A phenylalanine on a strand of the target, a bacterial toxin, lay where an acidic surface met a patch of aliphatic side chains. An 81-residue helical minibinder was modelled against this site. All structures and binding outcomes described here were computed, not measured.

Target sequence: MRNKRIEFNTEKNDWLKKERGISFEEVIRAIESEAGLLDDVQHSLHKHQHVFVINMRGYAYNVPYVEDEEKIFLKTAYPSRKAKKIYKLK

Starting binder sequence: DEEFRVLMGMFIRALARLIRDMARGSPELKELARRLREVRGDREAFRRVVRETMAVVERNADRISALSLRQVRYLSRQLLQ

Folding the sequences together gives this model.
Amino acid sequence: MRNKRIEFNTEKNDWLKKERGISFEEVIRAIESEAGLLDDVQHSLHKHQHVFVINMRGYAYNVPYVEDEEKIFLKTAYPSRKAKKIYKLK
Amino acid sequence: DEEFRVLMGMFIRALARLIRDMARGSPELKELARRLREVRGDREAFRRVVRETMAVVERNADRISALSLRQVRYLSRQLLQ
């Protein structure tokens, strides 16, 4: 069974906590939950990147990431009103 | 109807990730992914191929990442209810 590490930049995590009230730890819990990972789409601007779409606390977030054979690296996380509508979150 | 179409897209993309992450791939799953895309316009045909796909997925669970396995299991339940 293949299990990749999910990693992130700790300074970015501190920024997210202060500026957006979220953390990569919370994001990872959503990604790894049964119903929290909504979609995994190609990044619209950076075609080599993908975006996890997650449900966190009833709201949709986009989580751009890059991936190699050993790890998934989360770049940031931000709320998305568009995704909330598309995936029918309450 | 719209919700089902969204779920179909989600499942197709989740399966693509699942296959991409398998170390040696799976010709069987690649073929099922192709069939899913061909039958997107037919809800009942799509559901039948999802059932076939999940049988293969479960037989190969030890070769599939935990993330991908959870996602396709969840989506299949939504599609098949």
């Amino acid at each position: 069974m293949r299990n990749k590490r999910i990693e992130f930049n700790t300074e970015k995590n501190d920024w997210l906590k202060k500026e957006r009230g979220i953390s990569f730890e919370e994001v990872i819990r959503a990604i790894e939950s049964e119903a929290g990972l909504l979609d995994d789409v190609q990044h619209s601007l950076h075609k080599h990147q993908h975006v996890f779409v997650i449900n966190m606390r009833g709201y949709a977030y986009n989580v751009p990431y890059v991936e190699d054979e050993e790890k998934i690296f989360l770049k940031t996380a931000y709320p998305s009103r568009k995704a909330k509508k598309i995936y029918k979150l309450k | 109807d719209e919700e089902f179409r969204v779920l179909m897209g989600m499942f197709i993309r989740a399966l693509a990730r699942l296959i991409r992450d398998m170390a040696r791939g799976s010709p069987e799953l690649k073929e099922l992914a192709r069939r899913l895309r061909e039958v997107r316009g037919d809800r009942e045909a799509f559901r039948r191929v999802v059932r076939e796909t999940m049988a293969v997925v479960e037989r190969n669970a030890d070769r599939i990442s935990a993330l991908s396995l959870r996602q396709v299991r969840y989506l299949s339940r939504q599609l098949l209810q």

Binder helix 1 initially set R13 against target D39, and R17 against target D40, F52, Y65 and E67. Binder V6 and M10 met target Y87, while helix 4 ran along the target surface from I31 to L37. Every mutation was made in the binder, and each mutant was compared with the template, the best design up to that point.

The R13I+A66M mutant was expected to bind far more weakly than the starting design. It could not be placed reliably on the target. Binder R13 had formed a salt bridge with target D39, which isoleucine cannot do, although a bulkier residue 66 near the target's N-terminus may also have interfered.

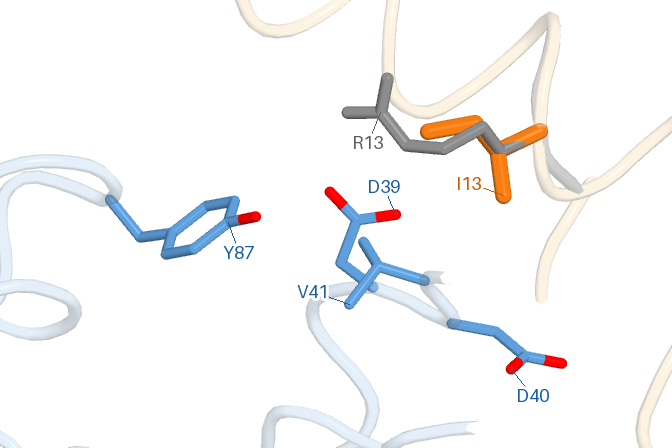
R13I overlaid on the template pose near target D39 and V41, with the old side chain gray, the new one orange and target residues blue. Throughout, dashed lines are the polar contacts of just the one model drawn; the text goes by what most predictions agree on, which may be fewer bonds.

A16G+R24G+A66G+Q71H ranked as a predicted upgrade and became the template. Binder G66 formed backbone hydrogen bonds with target R2 and N3, which alanine had only grazed. Binder H71 kept glutamine's contact with target L37, hydrogen-bonded to its backbone and reached D39, while binder L67 gained target F52. Positions 16 and 24 made no lasting contact, so the other mutations were the likelier contributors.

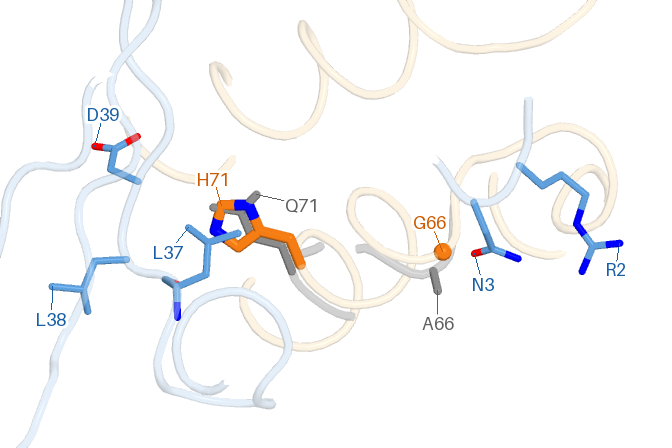
Q71H and A66G beside target R2, N3, L37 and D39.

After D62P+G66A, predicted binding improved, and both mutations were carried forward. Restoring alanine removed the G66 hydrogen bonds, and binder P62 only brushed target M1. Binder H71 lost target D39, but R20 gained a salt bridge with target D40. That pairing, or a stiffer backbone, may have outweighed the losses.

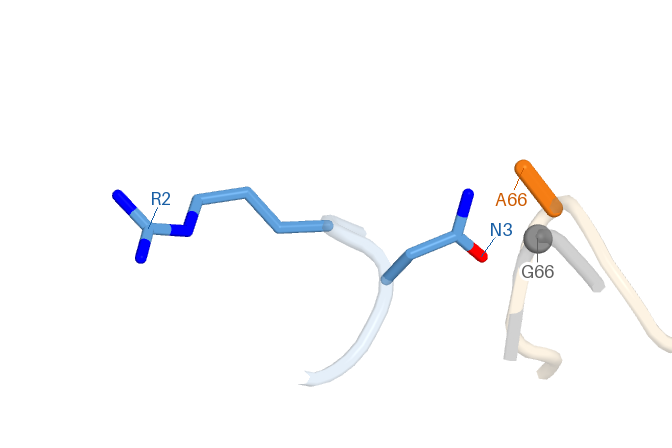
G66A beside target R2 and N3.

Applied to the template, R17L+R63I strongly disfavored modelled binding. Leucine still touched target D40 but gave up arginine's salt bridges to D40 and E67, its hydrogen bond to Y65 and its contact with F52. Binder position 63 stayed clear of the target, pointing to R17 as the likelier cause.

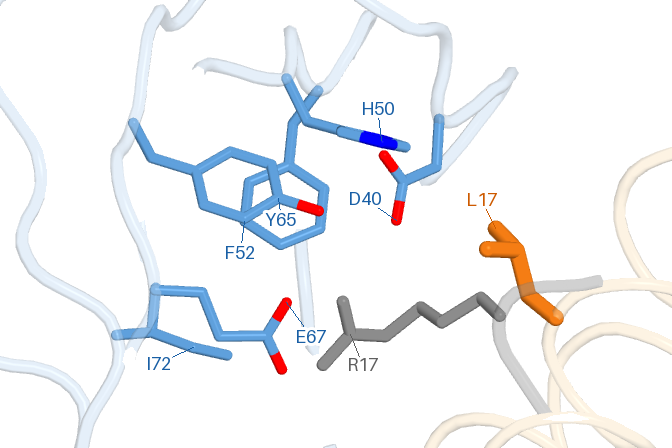
R17L among target D40, F52, Y65 and E67.

The E3F+S65L mutant was expected to bind much less tightly, and its placement was uncertain. Binder E3 and S65 had only skimmed target K88 and M1, respectively, so lost contacts did not explain the result.

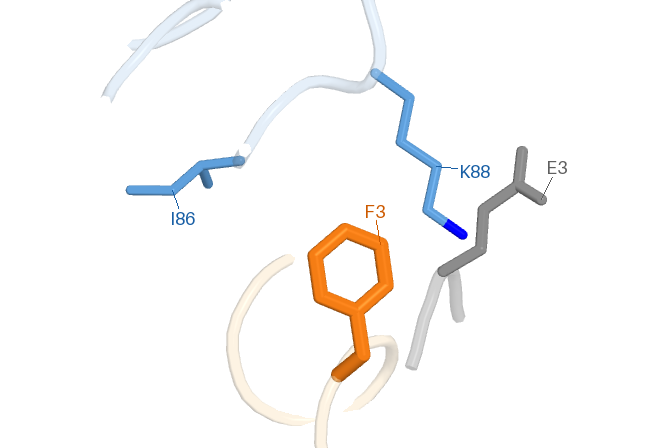
E3F overlaid on the template pose near target I86 and K88.

R13D+Y74L amounted to a large predicted downgrade, with no dependable binding geometry. Aspartate put a negative charge where arginine had paired with target D39, plausibly causing repulsion. Leucine also removed the ring that had covered target E34 and A35.

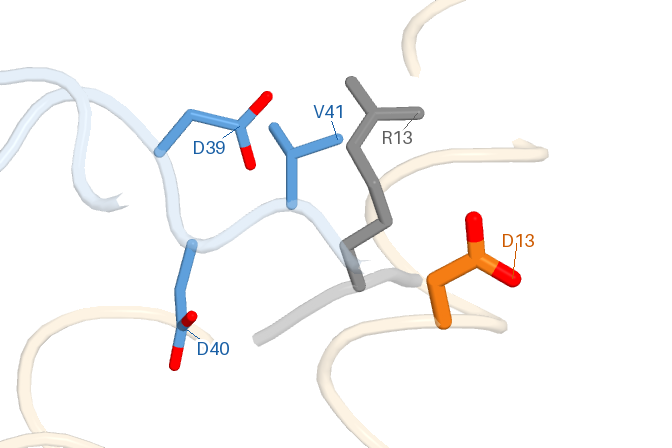
R13D near target D39, D40 and V41.

Following M10F+I64F, predicted binding was reduced. Binder F10 met the same target residues as methionine (L38, D39 and Y87), and F64 only grazed target M1 and R2. Contacts were added elsewhere, leaving the decline unexplained.

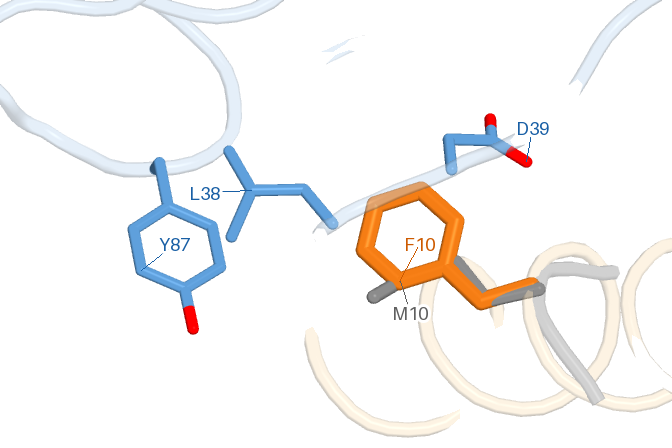
M10F against target L38, D39 and Y87.

In the model, E3V+R17P+R20L+L67I sharply disfavored binding. Binder P17 retained only contact with target D40, and L20 lost its salt bridge to that residue. Proline probably also strained helix 1. Binder I67 kept target I31 and added F52, evidently without compensating.

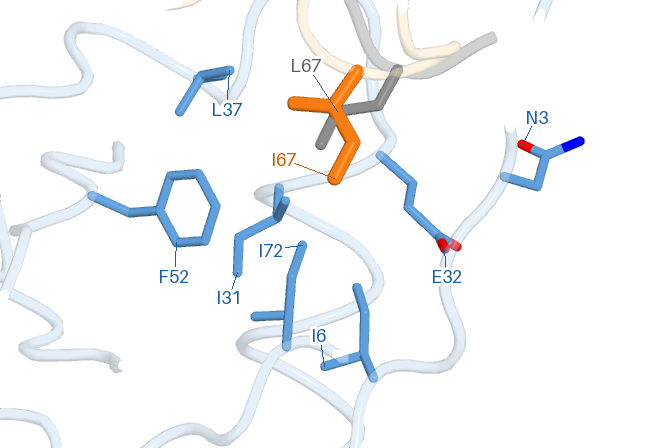
L67I near target I31, L37 and F52.

The A23P+S65E mutant was expected to bind more tightly and became the template. Binder P23 rested against target R2, where alanine had made no stable contact, and E65 reached target K4. Binder D21 gained a salt bridge with target R2, and I64 a backbone hydrogen bond to it. Together these changes appeared to secure the target's basic N-terminus, although binder R17 now lay near the like-charged target K4.

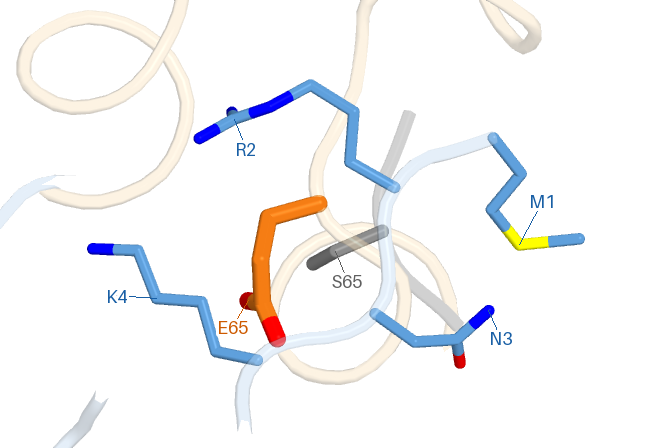
S65E beside target M1, R2, N3 and K4.

P62L+L67A registered as a major predicted downgrade, and no trustworthy complex emerged. Binder L67 had nestled among target I31, L37 and F52, a hydrophobic patch that alanine was probably too small to fill. The backbone hydrogen bond from binder P62 to target M1 may also have been disturbed.

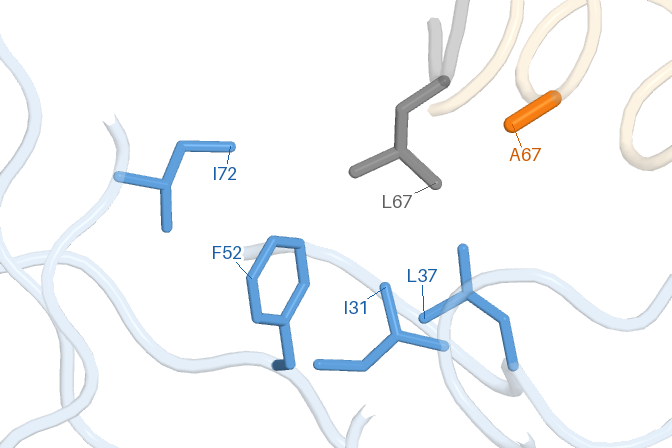
L67A facing target I31, L37, F52 and I72.

With R20N+D21G+L67M+L69K, computed binding fell steeply. Binder M67 preserved leucine's contacts, but the other positions disengaged. Lost interactions included those of binder R20 with target D40 and H50, D21 with target R2 and K4, and L69 with target M1. Removing complementary charges was a plausible cause.

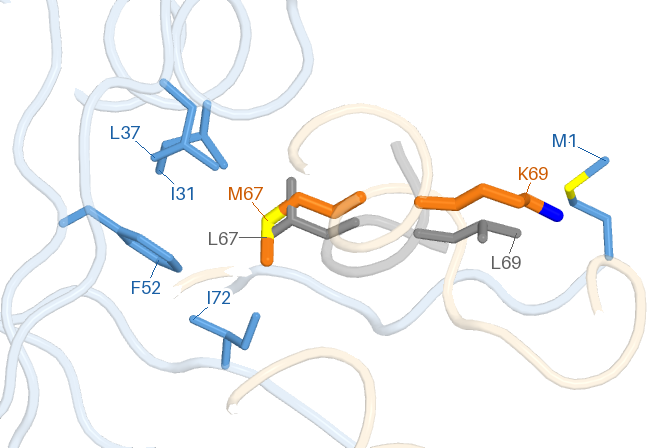
L67M and L69K near target M1, I31, L37 and F52.

Applied to the template, E3Y+R70M was roughly neutral for predicted binding and was not kept. Binder Y3 leaned on target K88. Binder M70 gave up arginine's hydrogen bond to the backbone of target E32 but spread across E32, S33, E34 and L37, suggesting that broader contact could offset that bond.

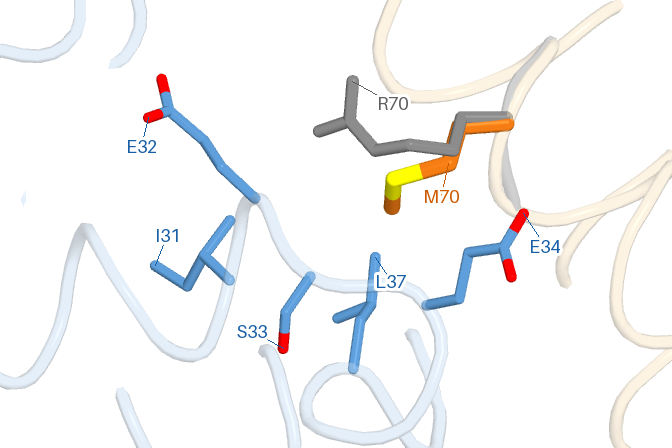
R70M beside target E32, S33, E34 and L37.

The R20K+D21E+E65A+Y74D mutant was expected to bind far more weakly. Despite conserving charge, binder K20 lost target D40, and E21 lost target R2 and K4 while remaining near the acidic E67. Side-chain geometry therefore seemed to matter. Binder A65 also released target K4, and D74 placed a like charge beside target E34.

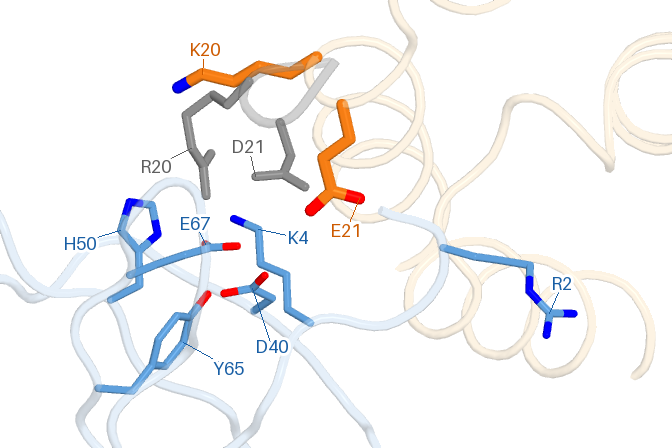
D21E and R20K near target R2, K4, D40, H50 and E67.

R17Q+R70Y was a severe downgrade in the prediction, leaving the binder's position unresolved. Neutral glutamine could not reproduce the salt bridge from binder R17 to target E67. Tyrosine may separately have fitted poorly beside target E32.

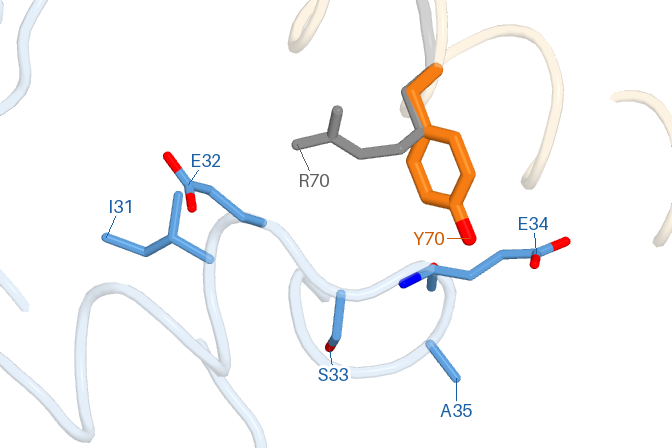
R70Y overlaid on the template pose near target E32, S33 and E34.

After L67M+H71M, predicted binding was greatly reduced. Binder M67 kept its hydrophobic partners and added target I72. Binder M71 still touched target L37 and D39 but lacked histidine's hydrogen bond to the L37 backbone, and binder D21 lost its salt bridge with target R2. The extra nonpolar contact apparently did not replace these polar interactions.

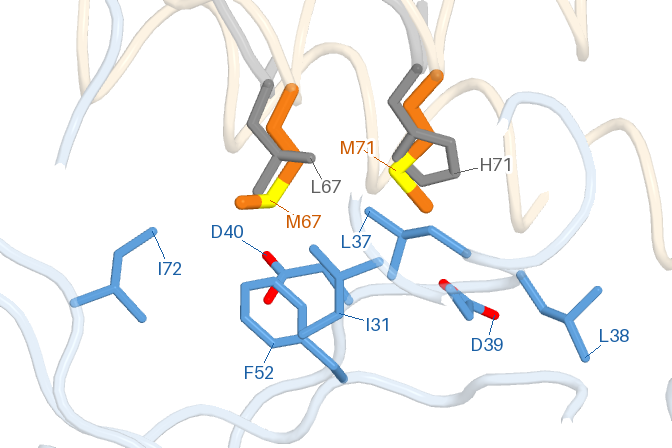
L67M and H71M among target I31, L37, D39, F52 and I72.

Introduced together, E3D+R20K+Y74I+R77N heavily disfavored modelled binding, and no reliable arrangement was found. Asparagine could not maintain the salt bridge from binder R77 to target E34. The ring over target E34 and A35 and the arginine facing target D40 were also removed, so no single cause could be assigned.

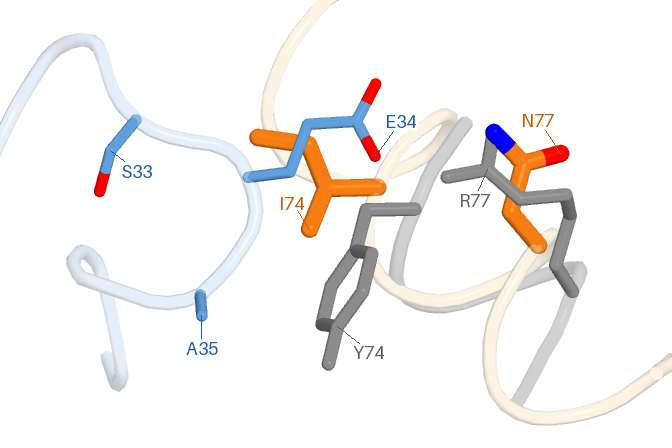
Y74I and R77N near target S33, E34 and A35.

The R20K+P23Q+E65V+Y74L mutant was expected to bind much more weakly. Lysine again failed to pair with target D40, and binder Q23 only brushed target R2. Binder V65 shifted from target K4 to R2, L74 lost target A35, and the salt bridge from binder D21 to target R2 disappeared. These losses probably accumulated.

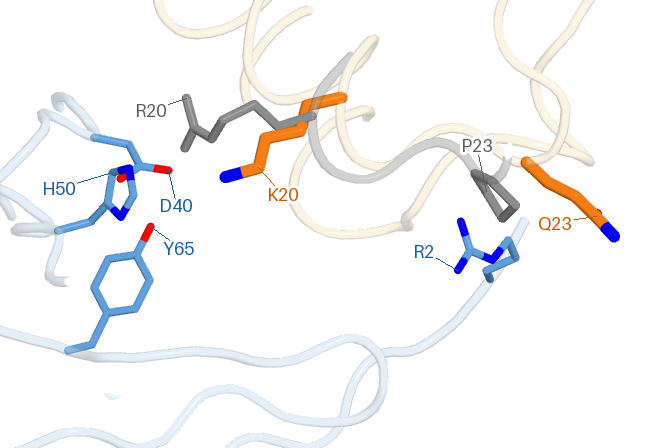
R20K and P23Q near target R2, D40 and H50.

G16E+A66R+H71Q+Q78L counted as a large predicted downgrade. Binder R66 lost alanine's backbone hydrogen bond with target R2, perhaps because a long cation suited that basic segment poorly. Binder Q71 retained the hydrogen bond to target L37 but lost D39. Positions 16 and 78 remained out of contact.

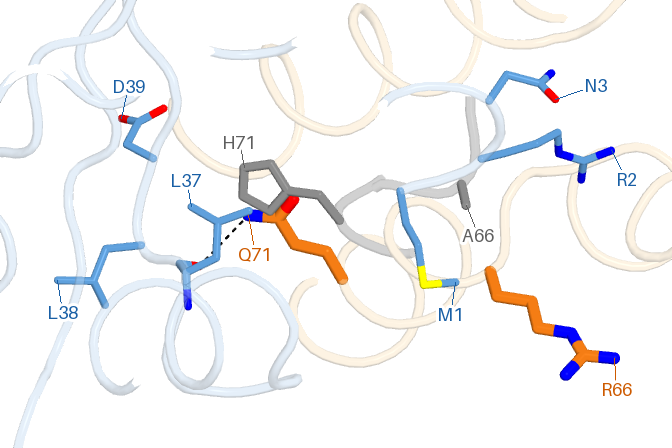
H71Q and A66R beside target M1, R2, L37 and D39.

With E3V+R13L+E65K+R70D, computed binding dropped sharply, and the binder could not be positioned with confidence. Leucine removed the charge that had paired with target D39. Binder K65 and D70 would have brought like charges toward target K4 and E32, respectively, possibly adding repulsion.

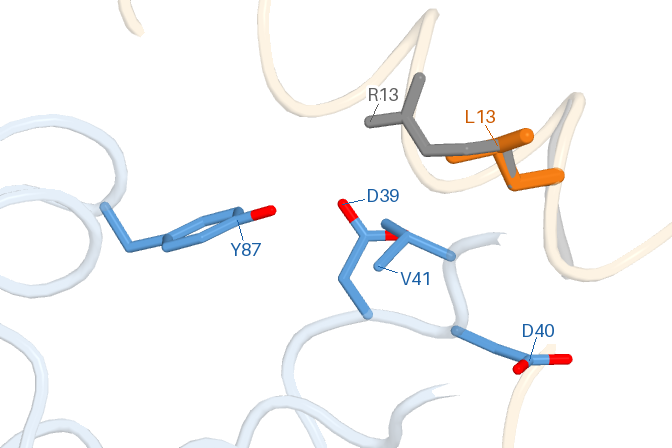
R13L overlaid on the template pose near target D39, D40 and V41.

The best design overall was the template obtained with A23P+S65E. It carried A16G+A23P+R24G+D62P+S65E+Q71H relative to the start and was predicted to bind far better, with a confidently modelled interface.

Final binder sequence: DEEFRVLMGMFIRALGRLIRDMPGGSPELKELARRLREVRGDREAFRRVVRETMAVVERNAPRIEALSLRHVRYLSRQLLQ

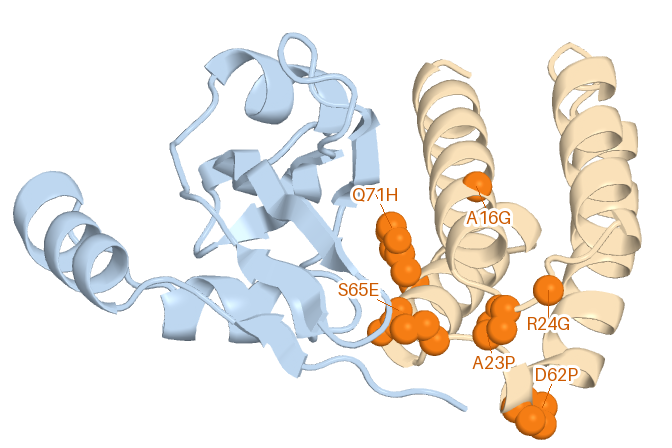
The final complex, with the target pale blue, the binder pale orange and side chains differing from the start as orange spheres.

Because mutations were always combined, the preferences of individual positions remained inferences. The predictions favored arginines at binder positions 13, 17 and 20, facing target D39, E67 and D40, respectively. Every mutant replacing one of them fared much worse, even with lysine at 20. At the target's basic N-terminus, they favored aspartate at binder 21, glutamate at 65, prolines at 23 and 62, and a small residue at 66 that permitted backbone hydrogen bonding.

On helix 4, the predictions favored leucine at binder 67 against target I31, L37 and F52, and histidine at 71, which both bonded to the target L37 backbone and reached D39. Binder Y74 and R77 suited target E34, and M10 suited target L38 and Y87. Binder positions 3 and 70 tolerated tyrosine and methionine together. The changes to avoid, according to the models, were removing the helix 1 arginines, shrinking binder L67 or Y74, and placing like charges against either the target's acidic surface or its basic N-terminus.